The target was an Hpt domain-containing protein from Treponema.

Target sequence: MDLINELKNLGADMDSALERFMGNSQLLEMMLKKFPDSIEQNSGIEQDIASGNLSNAISKSHTLKGNAGNLSVTPLYKSYTEITDFLRQGKIPEAKAKLQEILPVQNKIVETIKKYL

Starting antibody Fv, with its heavy chain (HC) and light chain (LC) each numbered sequentially: VH: QVQLQQSGPRLVRPSQTLSLTCAISGDSVSTTKAYWSWIRQSPSRGLEWLGRTIYFEQWFDDYAVSVKSRITVNPDTSRNQFTLQLNSVTPEDTALYYCARSEFNTRNPKNYFDYWGQGTLVTVSS VL: QSALTQPASVSGSPGQSITISCTGTSSEVGKLKTVSWYQQHPDKAPKVLLYEVSKRISGVSSRFSGSKSGNTASLTISGLQAEDQADYHCSSFVPGIGFVFGGGTKLTVL

Co-folded model of the target and the binder:
Amino acid sequence: MDLINELKNLGADMDSALERFMGNSQLLEMMLKKFPDSIEQNSGIEQDIASGNLSNAISKSHTLKGNAGNLSVTPLYKSYTEITDFLRQGKIPEAKAKLQEILPVQNKIVETIKKYL
Amino acid sequence: QVQLQQSGPRLVRPSQTLSLTCAISGDSVSTTKAYWSWIRQSPSRGLEWLGRTIYFEQWFDDYAVSVKSRITVNPDTSRNQFTLQLNSVTPEDTALYYCARSEFNTRNPKNYFDYWGQGTLVTVSS
Amino acid sequence: QSALTQPASVSGSPGQSITISCTGTSSEVGKLKTVSWYQQHPDKAPKVLLYEVSKRISGVSSRFSGSKSGNTASLTISGLQAEDQADYHCSSFVPGIGFVFGGGTKLTVL
Repeated sequence: MDLINELKNLGADMDSALERFMGNSQLLEMMLKKFPDSIEQNSGIEQDIASGNLSNAISKSHTLKGNAGNLSVTPLYKSYTEITDFLRQGKIPEAKAKLQEILPVQNKIVETIKKYL
Repeated sequence: QVQLQQSGPRLVRPSQTLSLTCAISGDSVSTTKAYWSWIRQSPSRGLEWLGRTIYFEQWFDDYAVSVKSRITVNPDTSRNQFTLQLNSVTPEDTALYYCARSEFNTRNPKNYFDYWGQGTLVTVSS
Repeated sequence: QSALTQPASVSGSPGQSITISCTGTSSEVGKLKTVSWYQQHPDKAPKVLLYEVSKRISGVSSRFSGSKSGNTASLTISGLQAEDQADYHCSSFVPGIGFVFGGGTKLTVL
């Protein structure tokens, strides 16, 4: 079982990812292996919300949306799109609910990638 | 404005190595935003993509199956150029050789060659 | 035995419309997601006209249009002009294979 097939099983659109990388699977895998660091660097969104630092929460969620989109990690791209929109609209309970909803999938994706580091 | 200027020998003997150089102006060979390719054209096979390189923290190479055992694409950052090396040539490698650029942008992928060199006709003959 | 099949030649008179076909010969190539078209005049490098089937490169005349149906992409040139006389190549990027080109089509303007 390889990384790309395991991520497909978790809902990532790896065919689209390969198209974005013009078929360069080695480069795609290198970038996928950096994704856990991106998650860690942009962690703490719930804490930012709780402390009233909404501009930080928006910035982190928008960064994760962009990174997930570039790698076609579709479940996270869709979730962080909604989280970013909710935060910009001031819909804080909705943003927090979506954050809690995505954590199990996000953790599984991160754990799956880490097996290949 | 990106420009690609090719150089190299026009006659190569069978079993020898074909080497061509593509000098880049208006861009950097080590940009993270472009692939650098070699493409050839012959009457019998038309246009044929041979291989490419890109820099993204390290160099990544990708080669067409038909030439994979014989080809190397080498970047040279100090001269801002990249070379084609094709080993063990035969008369079937006689072709017009082009270098070409394609944009690498994962947000808006564009699978085409936007800048081409002027072409170098290489004859492989005794 | 190009992976993309084009007619060897087509012809038309000034003012007419012509269409050049580009057909994928296998299921992988026949998806034609990322078709590009190039124009090549004698002794010149190819020049990209269209990408992603139908999107025109900036500065390319609207007389050039592209479409796709099933496993065949088409380049249509309307209002044919003498300077359109050239070779035309289709190309597709196929994950797992790489860049593939059609055999080329010589357009003659009568």

Every structure and every change in binding described here was predicted, not measured.

The first mutant had histidine in place of HC Asn111, a CDR-H3 residue that rested against the target's Met22. Predicted binding got better, and the mutation was kept. Histidine still touched Met22, but it also lay against the target's Glu19 and hydrogen-bonded to its backbone, an extra anchor that probably explained the gain.

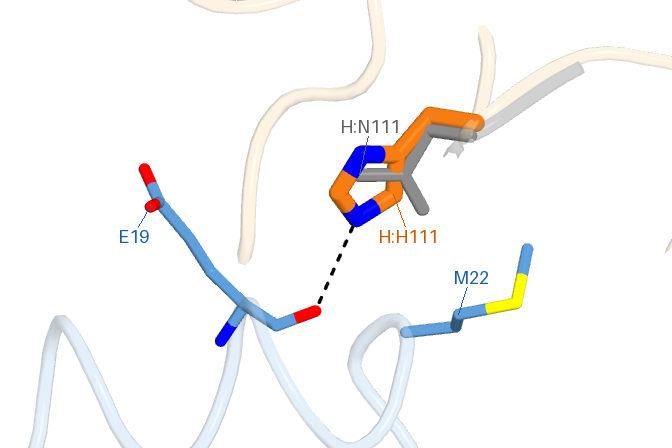
Histidine in place of HC Asn111 near the target's Glu19 and Met22, with the old side chain gray, the new one orange and target residues blue. Throughout, dashed lines are the polar contacts of just the one model drawn; a bond that most other predictions lack is treated as absent in the text.

Next came valine in place of HC Thr106 and leucine in place of LC Pro95. The threonine had touched the target's Arg20 and Phe21 and hydrogen-bonded to Asn70, while the proline had only grazed Glu19. The pair was strongly favorable for predicted binding, and both were carried forward. Valine traded the Asn70 hydrogen bond for simple contact, keeping a backbone hydrogen bond to Arg20. Leucine reached across the target's helix at Asp15, Leu18 and Glu19. Covering that surface plausibly helped, though neither mutation was tested alone.

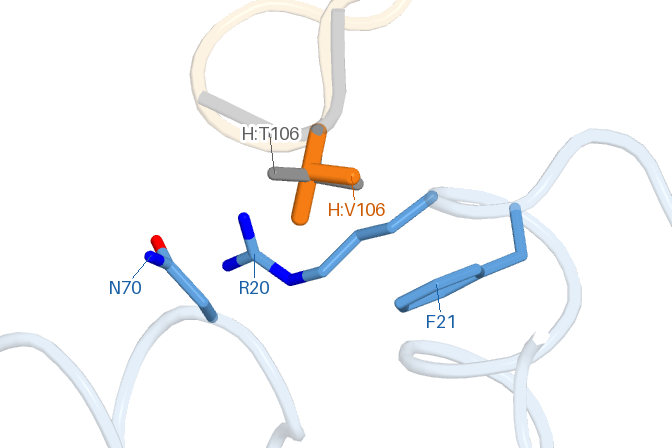
Valine in place of HC Thr106, with the target's Arg20, Phe21 and Asn70.

The third mutant put threonine in place of HC Phe60 and tyrosine in place of HC Arg107. The phenylalanine had covered the target's Gln26, Leu27 and Met30, and the arginine had brushed Arg20 and Asn70. This mutant was predicted to bind far more loosely than the best design so far. Threonine hydrogen-bonded to the target's Asn24 and tyrosine to Asn70, but position 60 no longer reached Leu27 or Met30. The new polar contacts may have been poor compensation for lost hydrophobic packing.

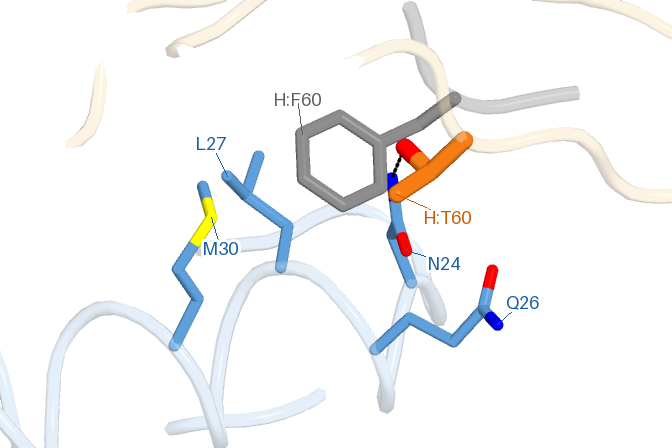
Threonine in place of HC Phe60, with the target's Asn24, Gln26, Leu27 and Met30.

The binder then received threonine in place of HC Arg52 and leucine in place of LC Phe93. The arginine had hydrogen-bonded to the backbone of the target's Met22, and the phenylalanine had lain over Met22 and Gly23. What followed was an enhancement of predicted binding, making this the best design so far. Leucine stayed on Met22, while threonine made no lasting contact. HC Ile54 and HC Gln58 now met Met22 and Met30 respectively, but HC Tyr35 lost its hydrogen bonds to the target and HC Phe104 left Leu27. These mixed changes did not readily explain the gain.

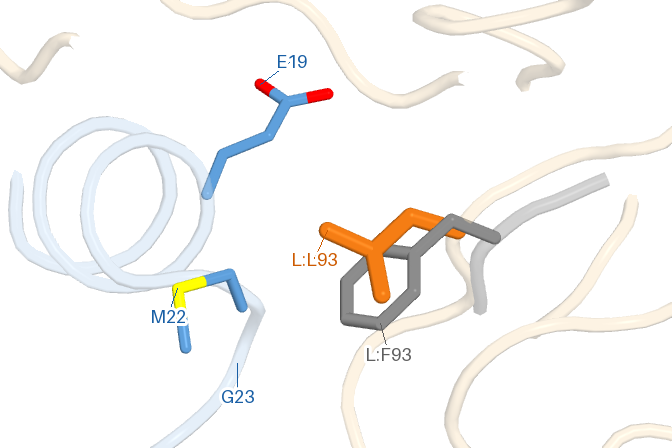
Leucine in place of LC Phe93, with the target's Glu19, Met22 and Gly23.

Aspartate went in place of HC Phe104, whose ring sat against the target's Phe21 and Met22. Computed affinity declined steeply from the best design so far. Aspartate kept Met22 but lost Phe21, and a small, charged side chain was probably a poor match for this hydrophobic patch.

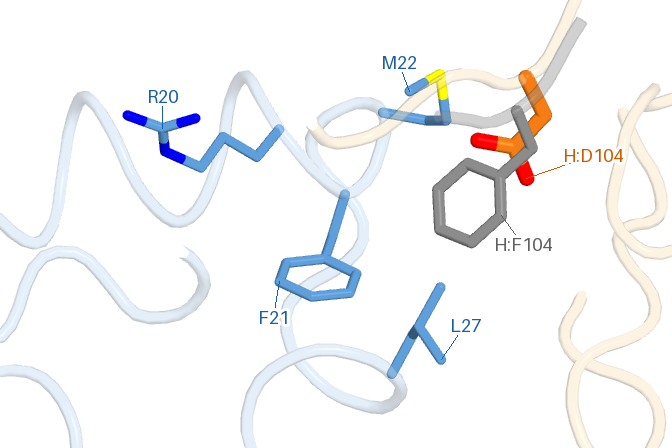
Aspartate in place of HC Phe104, with the target's Arg20, Phe21, Met22 and Leu27.

Another mutant combined aspartate in place of HC Phe104 with alanine in place of HC Val106. Between them, the old residues had touched the target's Arg20, Phe21, Met22 and Asn70. Here, predicted binding got much worse. The complex could not be modelled reliably, so there were no new contacts to inspect. Aspartate alone had already been costly, leaving alanine's role unknown.

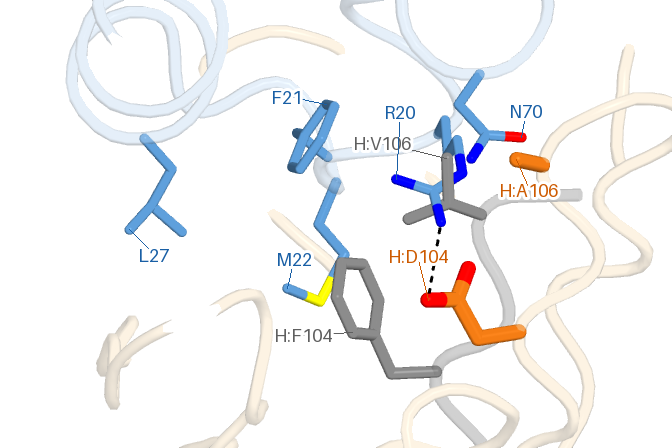
Aspartate in place of HC Phe104 and alanine in place of HC Val106, with the target's Arg20, Phe21, Met22, Leu27 and Asn70.

Tryptophan in place of HC Glu57 came with leucine in place of HC Pro109. The glutamate had touched the target's Met30 and formed a salt bridge with Lys34, and the proline had leaned on Arg20. The combination was highly unfavorable for predicted binding. No dependable bound arrangement emerged. Losing the charge pair or loosening the proline-stiffened loop could each have contributed.

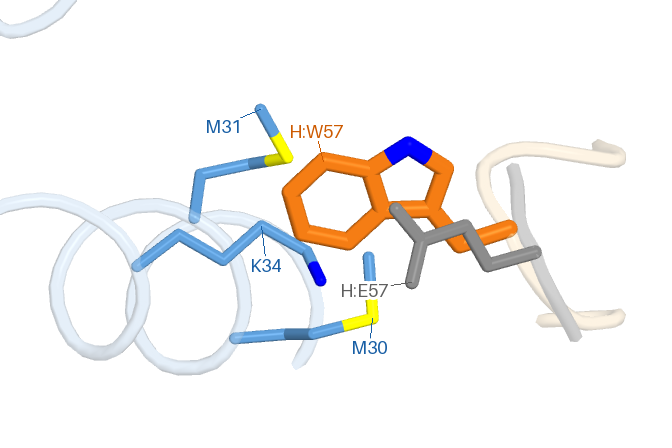
Tryptophan in place of HC Glu57, overlaid on the earlier design's pose, with the target's Met30, Met31 and Lys34.

The eighth mutant had valine in place of HC Ile54, a CDR-H2 neighbor of the target's Met22. It was expected to bind about as tightly as the best design so far, and isoleucine stayed. Valine still reached Met22, while HC Phe104 regained Leu27 and HC His111 slipped off Met22. Either branched hydrophobic residue seemed adequate here.

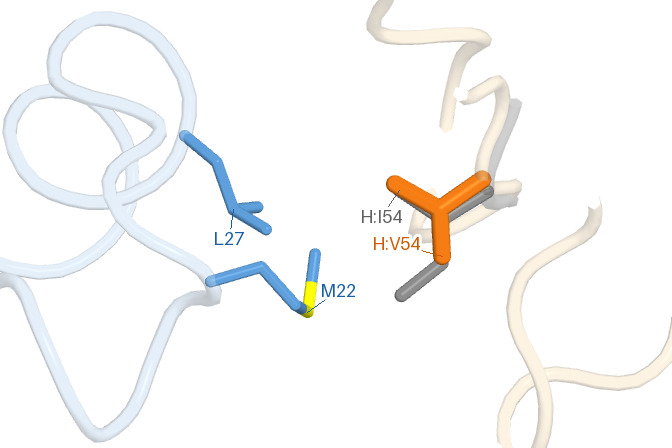
Valine in place of HC Ile54, with the target's Met22 and Leu27.

The binder was next given tryptophan in place of HC Glu57 and tyrosine in place of LC Leu95. The glutamate had engaged the target's Met30 and Lys34, and the leucine Asp15 and Leu18. The predicted result was a severe impairment of binding, again without a trustworthy structure. Tryptophan's presence in both this and the earlier losing pair cast suspicion on the missing salt bridge, without isolating it.

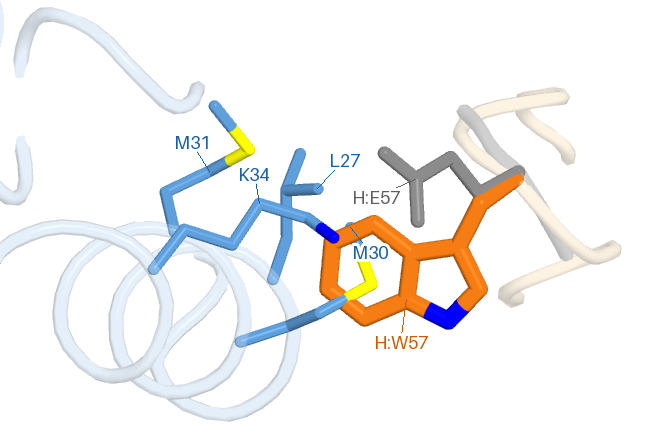
Tryptophan in place of HC Glu57, overlaid on the earlier design's pose, with the target's Leu27, Met30, Met31 and Lys34.

Valine in place of HC Phe104 was paired with aspartate in place of HC Pro109. The phenylalanine had contacted the target's Phe21 and Met22, and the proline Arg20. Modelled affinity fell far below that of the best design so far. Valine lost Phe21, aspartate sat near the target's negatively charged Glu19, and HC Gln58 left Met30. Reduced packing and charge repulsion were both plausible causes.

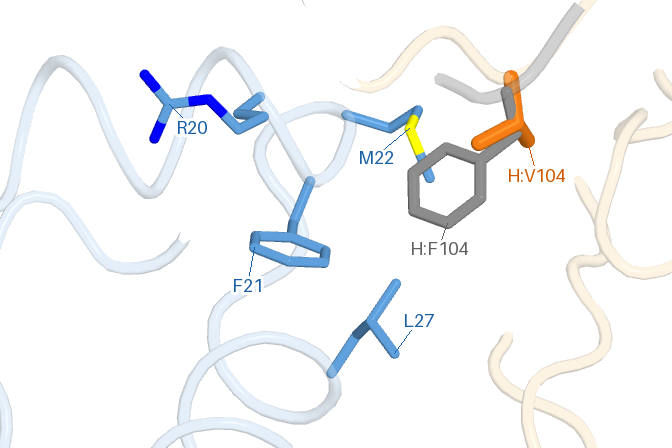
Valine in place of HC Phe104, with the target's Arg20, Phe21, Met22 and Leu27.

In CDR-H2, proline went in place of HC Phe56 and arginine in place of HC Asp61. The phenylalanine had nestled against the target's Leu27 and Met31, while the aspartate had scarcely reached Asn24. With this pair, predicted binding got far worse. Proline touched Leu27 and Met30 but missed Met31, and arginine found no stable partner on the target. Removing the aromatic ring may have hurt, as may proline's restriction of the backbone.

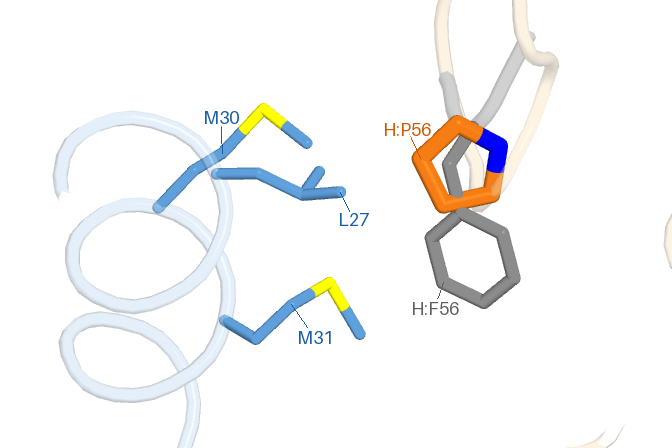
Proline in place of HC Phe56, with the target's Leu27, Met30 and Met31.

The twelfth mutant carried arginine in place of both HC Thr52 and HC Gln58. The threonine had lacked a consistent contact, and the glutamine had touched the target's Met30. The change was favorable for predicted binding, and both arginines were kept. HC Arg52 again hydrogen-bonded to the Met22 backbone, and HC Tyr35 recovered its bonds to Asn24 and the Phe21 backbone. HC Arg58 had no steady hold on the target, and HC Ile54 and HC Phe104 left Met22. The restored hydrogen bonds offered a likely explanation, although a contribution from position 58 could not be excluded.

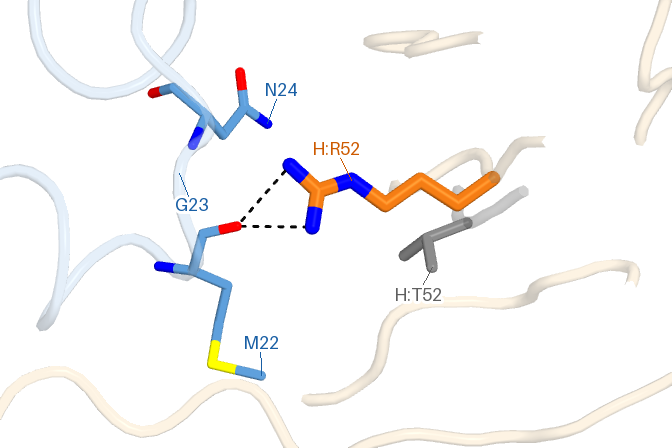
Arginine in place of HC Thr52, with the target's Met22, Gly23 and Asn24.

Serine in place of HC Arg107 came with arginine in place of LC Leu95. The old arginine had skimmed the target's Arg20 and Asn70, and the leucine had spanned Asp15, Leu18 and Glu19. This mutant was predicted to bind much more loosely. With no reliable model of the complex, the cause stayed uncertain, but a charged residue may have suited Leu18 poorly despite its acidic neighbors.

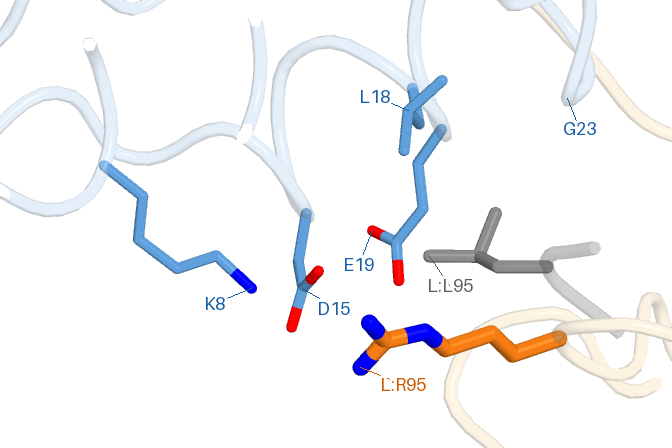
Arginine in place of LC Leu95, overlaid on the earlier design's pose, with target residues including Asp15, Leu18 and Glu19.

The binder was also tried with tyrosine in place of HC Phe104 and threonine in place of HC Val106. The phenylalanine had lain against the target's Phe21 and Leu27, and the valine against Arg20, Phe21 and Asn70. A large impairment of predicted binding followed. Those partners all remained, threonine hydrogen-bonded to Asn70, and HC Arg52 settled against Met22, so the contacts did not explain the loss. Moving the added hydroxyl groups out of water may have been costly.

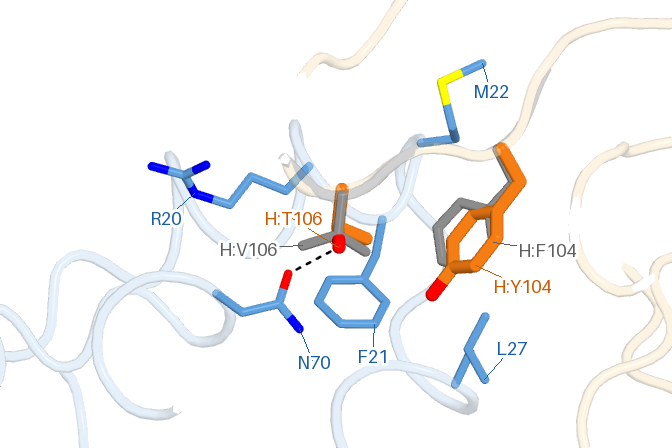
Tyrosine in place of HC Phe104 and threonine in place of HC Val106, with the target's Arg20, Phe21, Met22, Leu27 and Asn70.

The best design overall was the twelfth mutant, predicted to bind far better than the start through a confidently modelled interface. It differed from the start by HC Arg58, HC Val106, HC His111, LC Leu93 and LC Leu95.

Final sequence: VH: QVQLQQSGPRLVRPSQTLSLTCAISGDSVSTTKAYWSWIRQSPSRGLEWLGRTIYFERWFDDYAVSVKSRITVNPDTSRNQFTLQLNSVTPEDTALYYCARSEFNVRNPKHYFDYWGQGTLVTVSS VL: QSALTQPASVSGSPGQSITISCTGTSSEVGKLKTVSWYQQHPDKAPKVLLYEVSKRISGVSSRFSGSKSGNTASLTISGLQAEDQADYHCSSLVLGIGFVFGGGTKLTVL

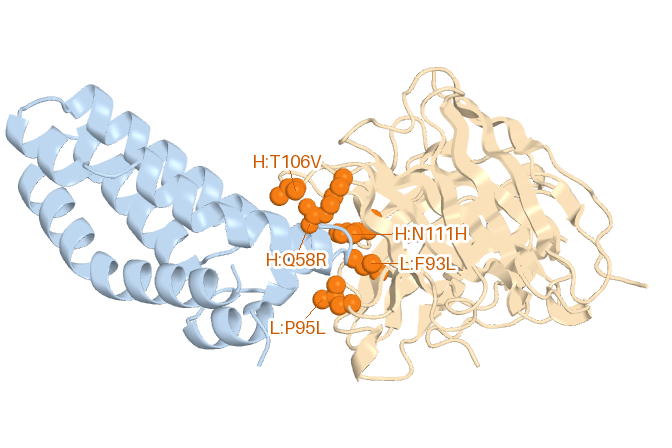
The final complex, with the target pale blue, the binder pale orange and side chains that differ from the start as orange spheres.

Against this target, the predictions favored hydrophobic cover for Phe21, Leu27, Met30 and Met31, supplied by phenylalanines at HC 56, 60 and 104. They also favored designs with aliphatic residues nearby: HC Val106 by the target's Phe21, LC Leu95 by Leu18, and LC Leu93 joining LC Phe99 at Met22. Polar anchors completed the preferred interface. HC Tyr35, HC Arg52 and HC His111 hydrogen-bonded to the target's backbone, while HC Glu57 paired with its Lys34 and LC Lys33 with its Glu19.

The clearest thing to avoid was aspartate at HC 104. With less certainty, because the mutations came in pairs, the predictions also argued against shrinking the HC phenylalanines, adding hydroxyls beside the target's Phe21, placing negative charge near its Glu19, giving up the Lys34 salt bridge, or putting tyrosine or arginine at LC 95.